The target was a bacterial nicotinamide-nucleotide adenylyltransferase, with this sequence: MANKFTCLFPGRFQPFHNGHMLVVKGMAKLCGKLVVAIGSSDKSGTPENPFTAEERRDMIQRALQGEDIIPAFDVTFIMVPDMDSDEAWAKAVLEAAGGEVHQVWTGNPATKAPFLALGKEVKDIKEVPGVSATGVRAKMKEGGDWKAKVPDEVAATISALNGVERVKGNG

The starting design was a minibinder of 69 residues: MSEEEKFFRRMVERLERFFEARLGRRVEAHLFRRKGLYLAILQDADSGDILAILFVDEEEFERLIEEFQ

Backbone model:
Amino acid sequence: MANKFTCLFPGRFQPFHNGHMLVVKGMAKLCGKLVVAIGSSDKSGTPENPFTAEERRDMIQRALQGEDIIPAFDVTFIMVPDMDSDEAWAKAVLEAAGGEVHQVWTGNPATKAPFLALGKEVKDIKEVPGVSATGVRAKMKEGGDWKAKVPDEVAATISALNGVERVKGNG
Amino acid sequence: MSEEEKFFRRMVERLERFFEARLGRRVEAHLFRRKGLYLAILQDADSGDILAILFVDEEEFERLIEEFQ
Repeated sequence: MANKFTCLFPGRFQPFHNGHMLVVKGMAKLCGKLVVAIGSSDKSGTPENPFTAEERRDMIQRALQGEDIIPAFDVTFIMVPDMDSDEAWAKAVLEAAGGEVHQVWTGNPATKAPFLALGKEVKDIKEVPGVSATGVRAKMKEGGDWKAKVPDEVAATISALNGVERVKGNG
Repeated sequence: MSEEEKFFRRMVERLERFFEARLGRRVEAHLFRRKGLYLAILQDADSGDILAILFVDEEEFERLIEEFQ
């Protein structure tokens, strides 16, 4: 524990998908502890943000349990609402984490910059074609094979919530 | 050794050789696969520093390696 890094993985996770799962598996191998920061925690019920923060946390927790990552690996969830700026948001994330965060792993430049400004080491995840939460939601909206893009536990939860209808809504 | 394990070993060795040549550092590569996605994490073998995190597919990986040969 004393010689291992606490790593932060921020995202909206609308929804958590197979790309996210791979990042977490890498973090479980290379980090001592993982903090999953669920952003836009105050947003739900729209096509762009269909799931509540608690629903997203449940999906991620179930997926990580299914891979035997939880409880063997130390994973903490925090939820942070949208803020007036990316800088305010990054500060709120670090306050909510409640302890030392050594590395932030992200592929989002808007996330990278404020954590660097706060003196945190940022590990940049280079973009890979064909995997994104936006793409998953597009497949849900269009009746495509979205279940293939997410962990089985996430697919089961979305189905139980009738989540495809949330993505299709114009509400 | 299964054909999948042979494939993974080849990919790891190629990643290590490629990045060692580019960076002048000893590299340990970690490769993870899920449903057609690959995540490669390149680590400095001496310091433990994470040098790169990248998603590739098999075709993109082969293309990247060919560009550096």

Every structure and outcome here reflects a computed view of the interface, and none was measured in a lab.

Binding was evaluated first for R34V with F55W, which hurt it in the prediction. The binder's valine kept its contacts with target N18, M21 and L22, but gave up arginine's hydrogen bond to N18 and salt bridge to target E67. On the binder's third strand, tryptophan left target G19, L22, V23 and I125, where phenylalanine had rested, and lay along K126 to V128. The starting design remained the best so far, which I'll call the incumbent.

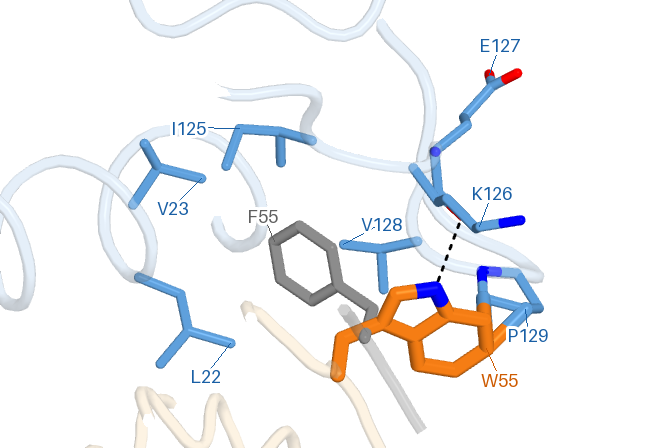
F55W beside target L22, V23 and I125 to P129, with the old side chain gray, the new one orange and target residues blue. Only one of the repeated predictions is pictured each time, with dashes for its possible hydrogen bonds; only those that persist from model to model count as bonds in the text.

H30N, Q43P and I53V together were a large predicted loss for binding. Binder N30 no longer reached target L30, and V53 lost all steady contact, including a backbone hydrogen bond to target K126. Position 43 hardly met the target either way, but proline lacks a backbone amide hydrogen and may have disturbed the binder's second strand.

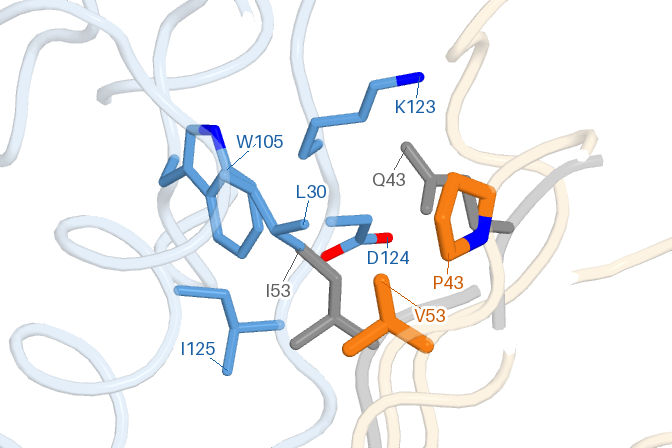
I53V and Q43P, shown with target L30, W105, K123 and I125.

With L37Y, I50L and F55M, the binder was predicted to grip the target far worse. The model could not place this variant reliably, so there were no new contacts to inspect. The original side chains had all met hydrophobic parts of the target: binder L37 at L22 and V131, I50 at W105, and F55 around V23 and I125. Reshaping them together may have spoiled the fit.

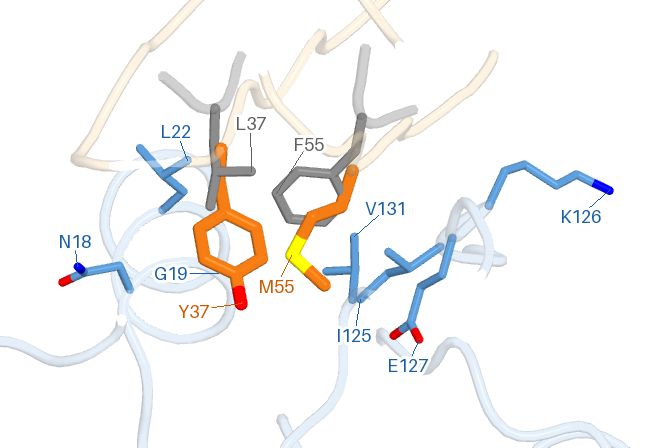
F55M and L37Y near target N18, L22, I125 and V131.

The way I saw it, K35D with I53V was a loss for modelled binding. Reversing the charge at binder position 35 removed the salt bridge to target D152, although aspartate found a hydrogen bond to target N18. The shorter V53 still touched target W105 but lost K123, I125 and the backbone bond to K126. Either replacement could have been responsible.

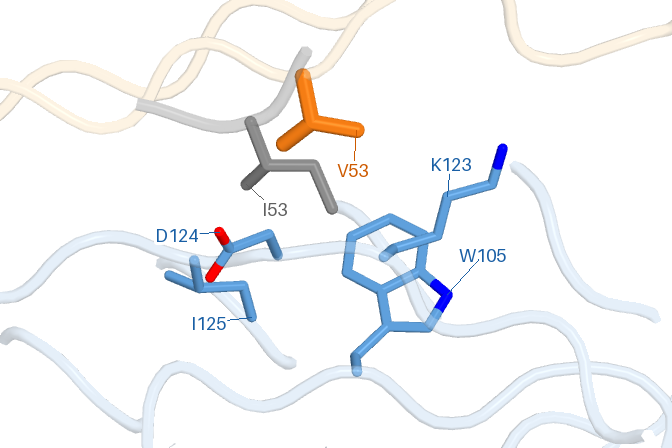
I53V alongside target W105 and K123 to I125.

Binding was next evaluated for R34N with Q43K, which hurt it badly in the model. Asparagine bonded to the backbone of target N18 but could not replace the salt bridge to E67, while binder K43 only grazed target L30. Elsewhere, binder H30 lost target L30, and binder D49 lost its salt bridge to target K123. These shifts did not clearly explain so large a drop.

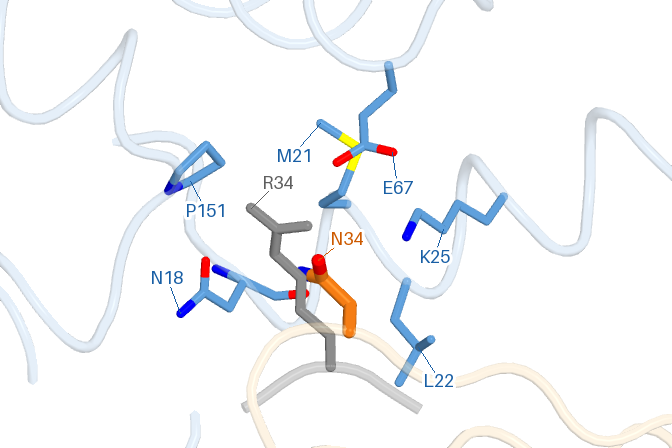
R34N among target N18, M21, L22, K25 and E67.

The pair R34S and L54W was roughly binding-neutral in the prediction. Serine kept only the contact with target L22, and tryptophan scarcely reached target K126. Meanwhile, binder K35 gained contact with target N18 and a hydrogen bond to the backbone of V150. I took this to mean that arginine's polar contacts were dispensable, at least here. The incumbent stayed.

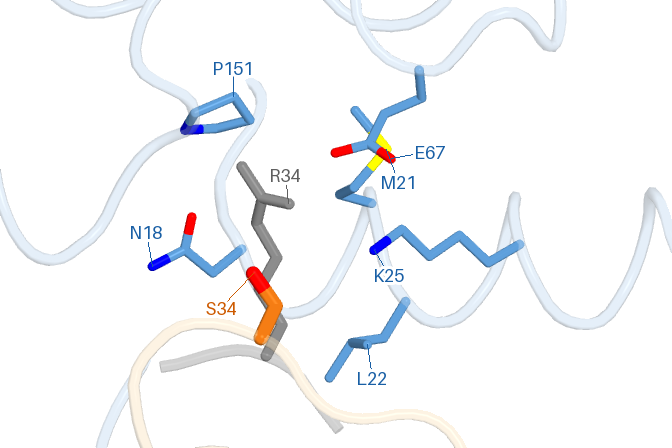
R34S, shown with target N18, L22, K25 and E67.

With K35H, L54I and F55Y, the binder's computed grip was much worse. Histidine, shorter than lysine and mostly uncharged, lost the salt bridge to target D152, and binder I54 only brushed target K126. Tyrosine bonded to the backbone of target G19 and paired its own backbone with K126, but lost V23. New hydrogen bonds were evidently not enough to carry this variant.

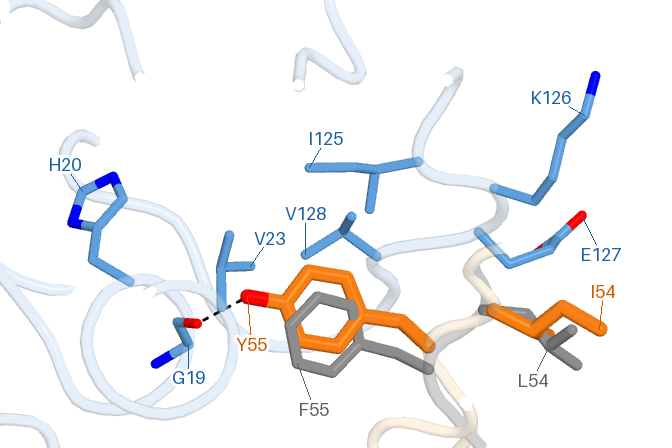
F55Y and L54I beside target G19, V23 and I125 to V128.

To my eye, the combination of F32Y, I50V and F55Y was a heavy loss for predicted binding. Binder Y32 lost target K25, the smaller V50 lost target W105, and Y55 made the same hydrogen bonds as before while leaving target L22, V23 and V128. Both variants with Y55 fared very poorly, so its hydroxyl may suit this largely nonpolar patch badly, though it was never tried alone.

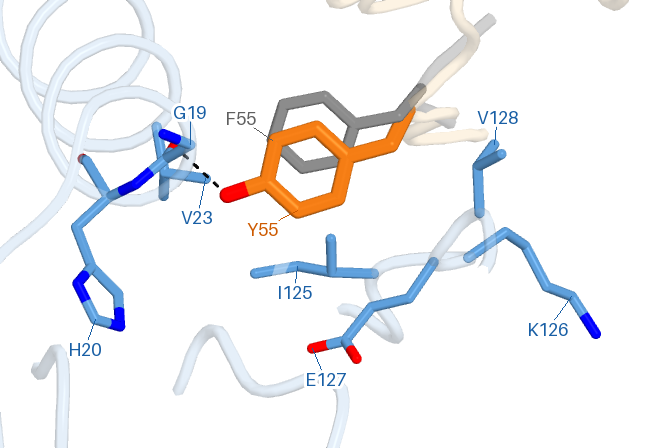
F55Y with target G19, V23, I125, K126 and E127.

Binding was evaluated for R34L with F55I, which helped it in the prediction. Leucine kept the contacts with target N18, M21 and L22, giving up arginine's polar bonds but also removing a positive charge near target K25. Isoleucine sat against target G19, I125 and E127, and its backbone hydrogen-bonded to those of K126 and V128. Side chains branched at the beta carbon favor strand conformations, which may have encouraged that pairing.

Binder K35 also picked up target N18 and the backbone of V150, and binder E60 reached target V128. I could not divide the credit between the replacements, and both went forward in the new incumbent.

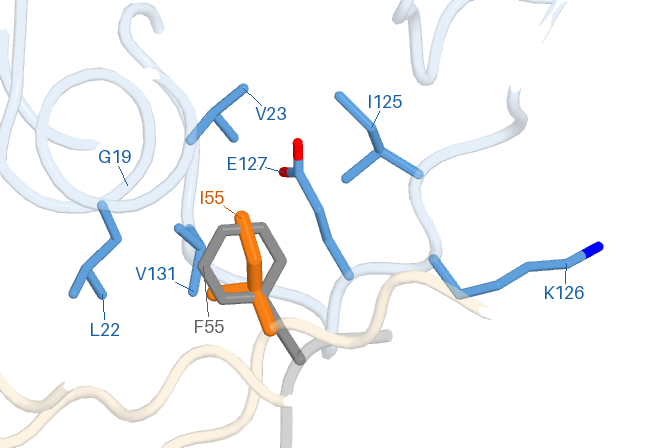
F55I near target G19, L22 and I125 to E127.

The set I50V, I55W and D57M was a loss for computed binding. Tryptophan reached target L22 and V23 and bonded to the backbone of K126, but the backbone-to-backbone pairing with K126 and V128 disappeared. Binder M57 lost target V128, and binder V50 lost target L30. My inference was that extra bulk made a poor substitute for a paired strand.

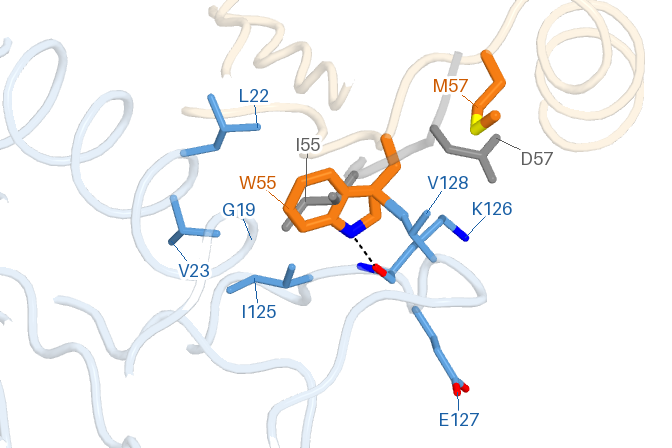
I55W and D57M, shown with target G19, L22, V23, K126 and V128.

With K35P and I53E, the binder was expected to hold the target far less well, and no dependable bound arrangement emerged. In the incumbent, binder K35 had bonded to the backbones of target K147 and V150 and paired with D152, which proline's side chain cannot do. Glutamate put a charge where binder I53 had met the hydrophobic target residues W105 and I125. Either could plausibly have upset the interface.

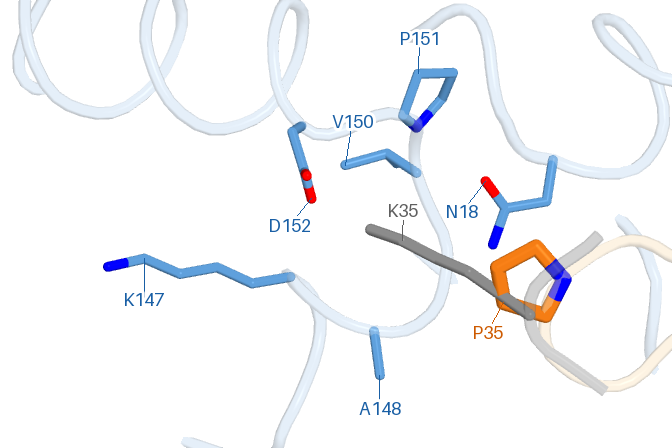
K35P laid onto the incumbent's pose, with target N18, K147, V150 and D152.

As I read it, L34K with L39A was a non-event for predicted binding. Lysine lost target M21 but gained P151 and a salt bridge to E67, while alanine still touched target L22. Binder I55 traded target G19 and I125 for V23, and binder I50 lost target W105. The gains and losses may have cancelled, and neither replacement was kept.

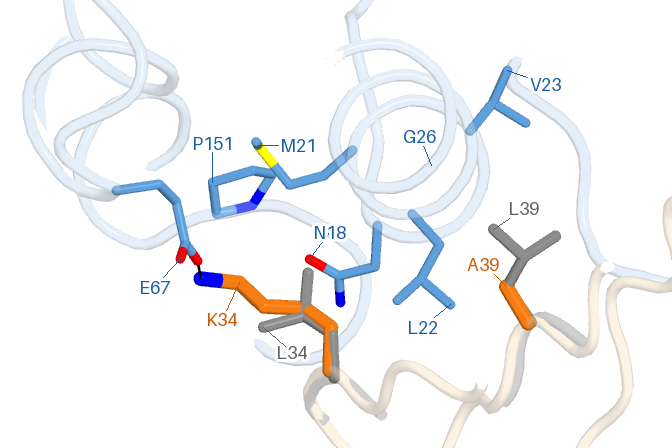
L34K and L39A among target N18, M21, L22, E67 and P151.

Binding was then evaluated for L34K with I53V, which hurt it in the model. Lysine again paired with target E67, and valine retained target W105, I125 and the backbone bond to K126, though binder D49 lost its salt bridge to target K123. Since L34K had just been tolerated, I suspected valine. Every variant carrying it had lost that bridge and fallen behind, although always alongside other replacements.

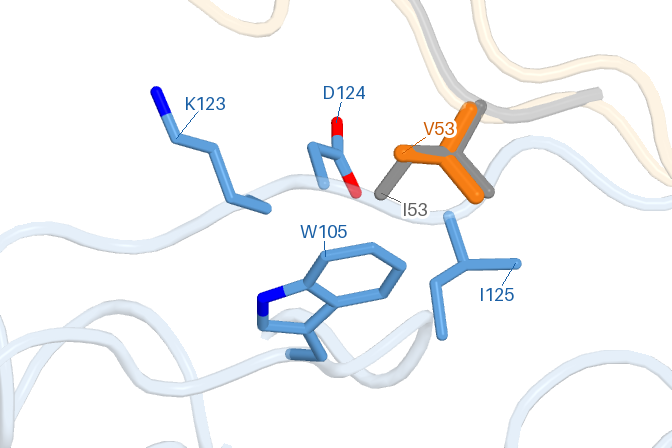
I53V next to target W105, K123, D124 and I125.

Together, K35N, L37F and I55L were a predicted loss for binding. Asparagine gave up lysine's hydrogen bonds and its salt bridge to target D152. Phenylalanine left target N18 and L22, touching only G130 and V131. Binder L55 preserved the backbone pairing but exchanged target I125 for L22. So the pairing did not require isoleucine, nor did it guarantee a good result.

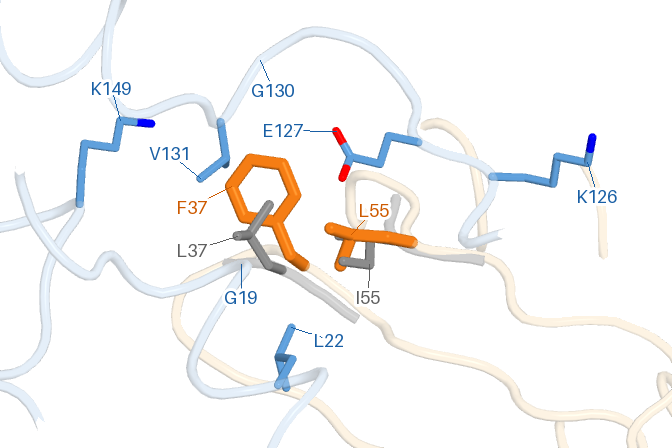
I55L and L37F beside target G19, L22, E127, G130 and V131.

With L37G and Q43F, the modelled grip was far worse, and the binder's position on the target became uncertain. Glycine removed the side chain that had lain against target N18, L22 and V131, and may also have loosened the binder's second strand. Binder Q43 had only skimmed target L30, but I could not clear phenylalanine of blame, since every variant altered there had done very poorly.

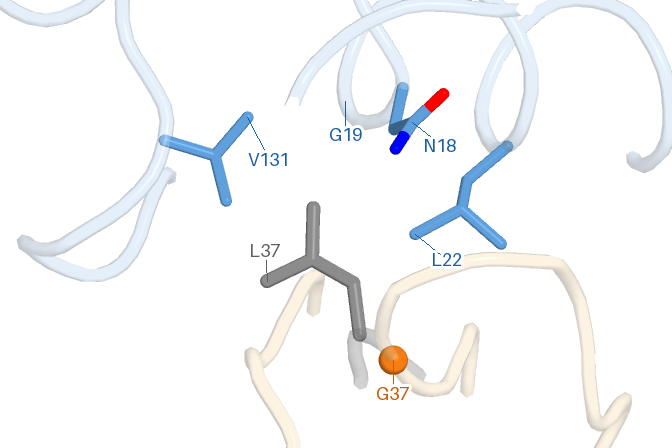
L37G with target N18, G19, L22 and V131.

The way I saw it, F32L, L34V and I41P amounted to a large loss for predicted binding. There was no trustworthy complex to examine. Binder I41 had rested on target G26, L30 and W105, and proline there probably disrupted both those contacts and the strand itself. The other replacements trimmed side chains facing the target's helix between N18 and K29, and may have contributed.

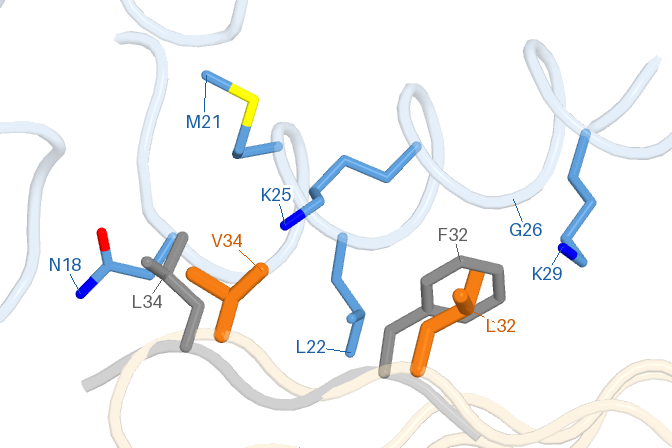
L34V and F32L along target N18, M21, L22, K25, G26 and K29.

Binding was evaluated for R33Y, A40I and F68V, which together helped it in the prediction. The contacts did not explain why. Binder Y33, like the arginine before it, only grazed target L22 and K25, and positions 40 and 68 had no steady contact before or after. Tyrosine and isoleucine suit strands and might have steadied the binder's sheet, but that was only my guess. All three replacements passed into the new incumbent.

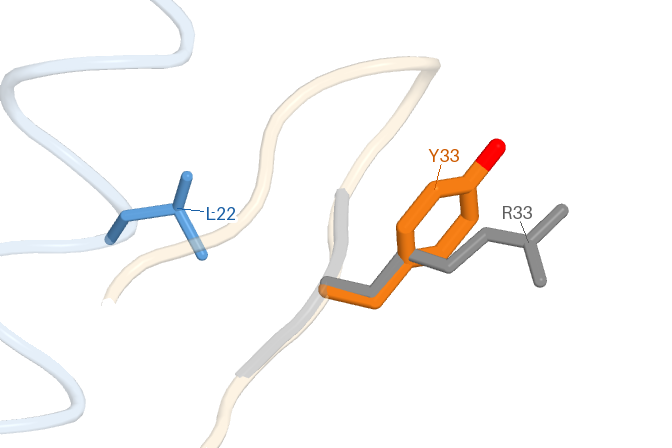
R33Y, shown with target L22.

The combination of A21G, L39A and E59K was about neutral for computed binding. Binder positions 21 and 59, both in helices, made no lasting contact with the target. Alanine at 39 still met target L22, while binder I55 traded target G19 and I125 for L22. Once again a variant had tolerated a small side chain at 39, and the incumbent stayed.

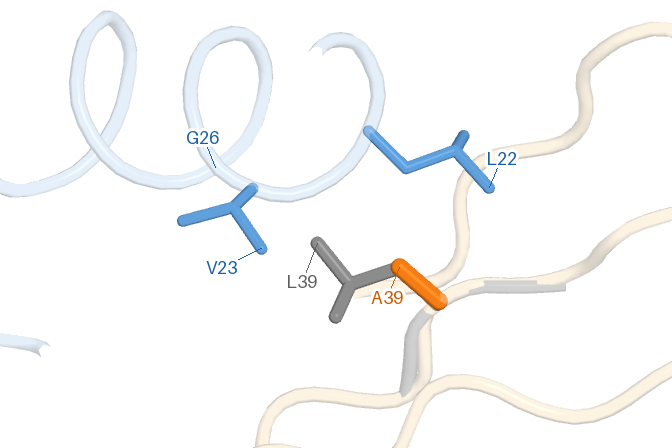
L39A near target L22, V23 and G26.

With F32L, L37S and D57S, the binder was predicted to grip the target worse. Leucine at 32 lost target G26, a spot with no side chain where a flat ring can lie close. The small, polar S37 lost target N18 and V131 and hardly reached L22, and binder S57 kept only a faint touch on target V128. Each replacement thinned the interface, so I could not single one out.

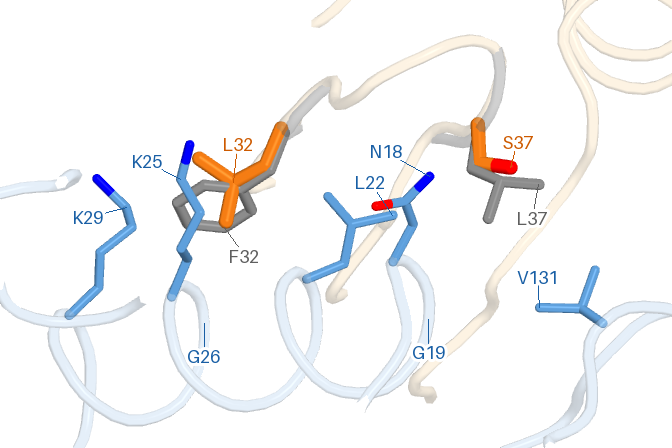
F32L and L37S beside target N18, L22, K25, G26, K29 and V131.

The best design overall carried R33Y, R34L, A40I, F55I and F68V. Its predicted binding was far better than the starting design's, and its interface was modelled with confidence. Its sequence was: MSEEEKFFRRMVERLERFFEARLGRRVEAHLFYLKGLYLIILQDADSGDILAILIVDEEEFERLIEEVQ

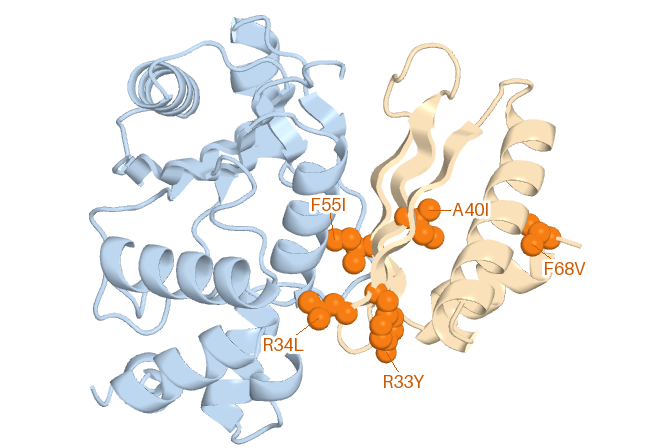
The whole final complex, with the target pale blue, the binder pale orange and the side chains that differ from the start as orange spheres.

So what did this target want from a binder? The predictions favored a sheet that laid hydrophobic side chains over the target's N18 to L30 helix and W105. On the binder, that meant phenylalanine at 32, leucine at 37, and isoleucine at 41, 50 and 53, with H30 against target K29 and L30. They also favored backbone pairing from binder positions 53 and 55 to target K126 and V128, with isoleucine at 55. Among the charged contacts, they favored keeping binder K35 by target D152 and binder D49 by target K123. Leucine served at binder position 34, though both that position and 39 allowed some latitude, and Y33, I40 and V68 helped as a group while making almost no contact.

Because the replacements always came in combinations, the warnings remained inferences. The predictions went against proline in the binder's strands, losing the lysine at 35 or the glutamine at 43, tiny or aromatic side chains at 37, valine at 50, valine or glutamate at 53, and tyrosine or tryptophan at 55.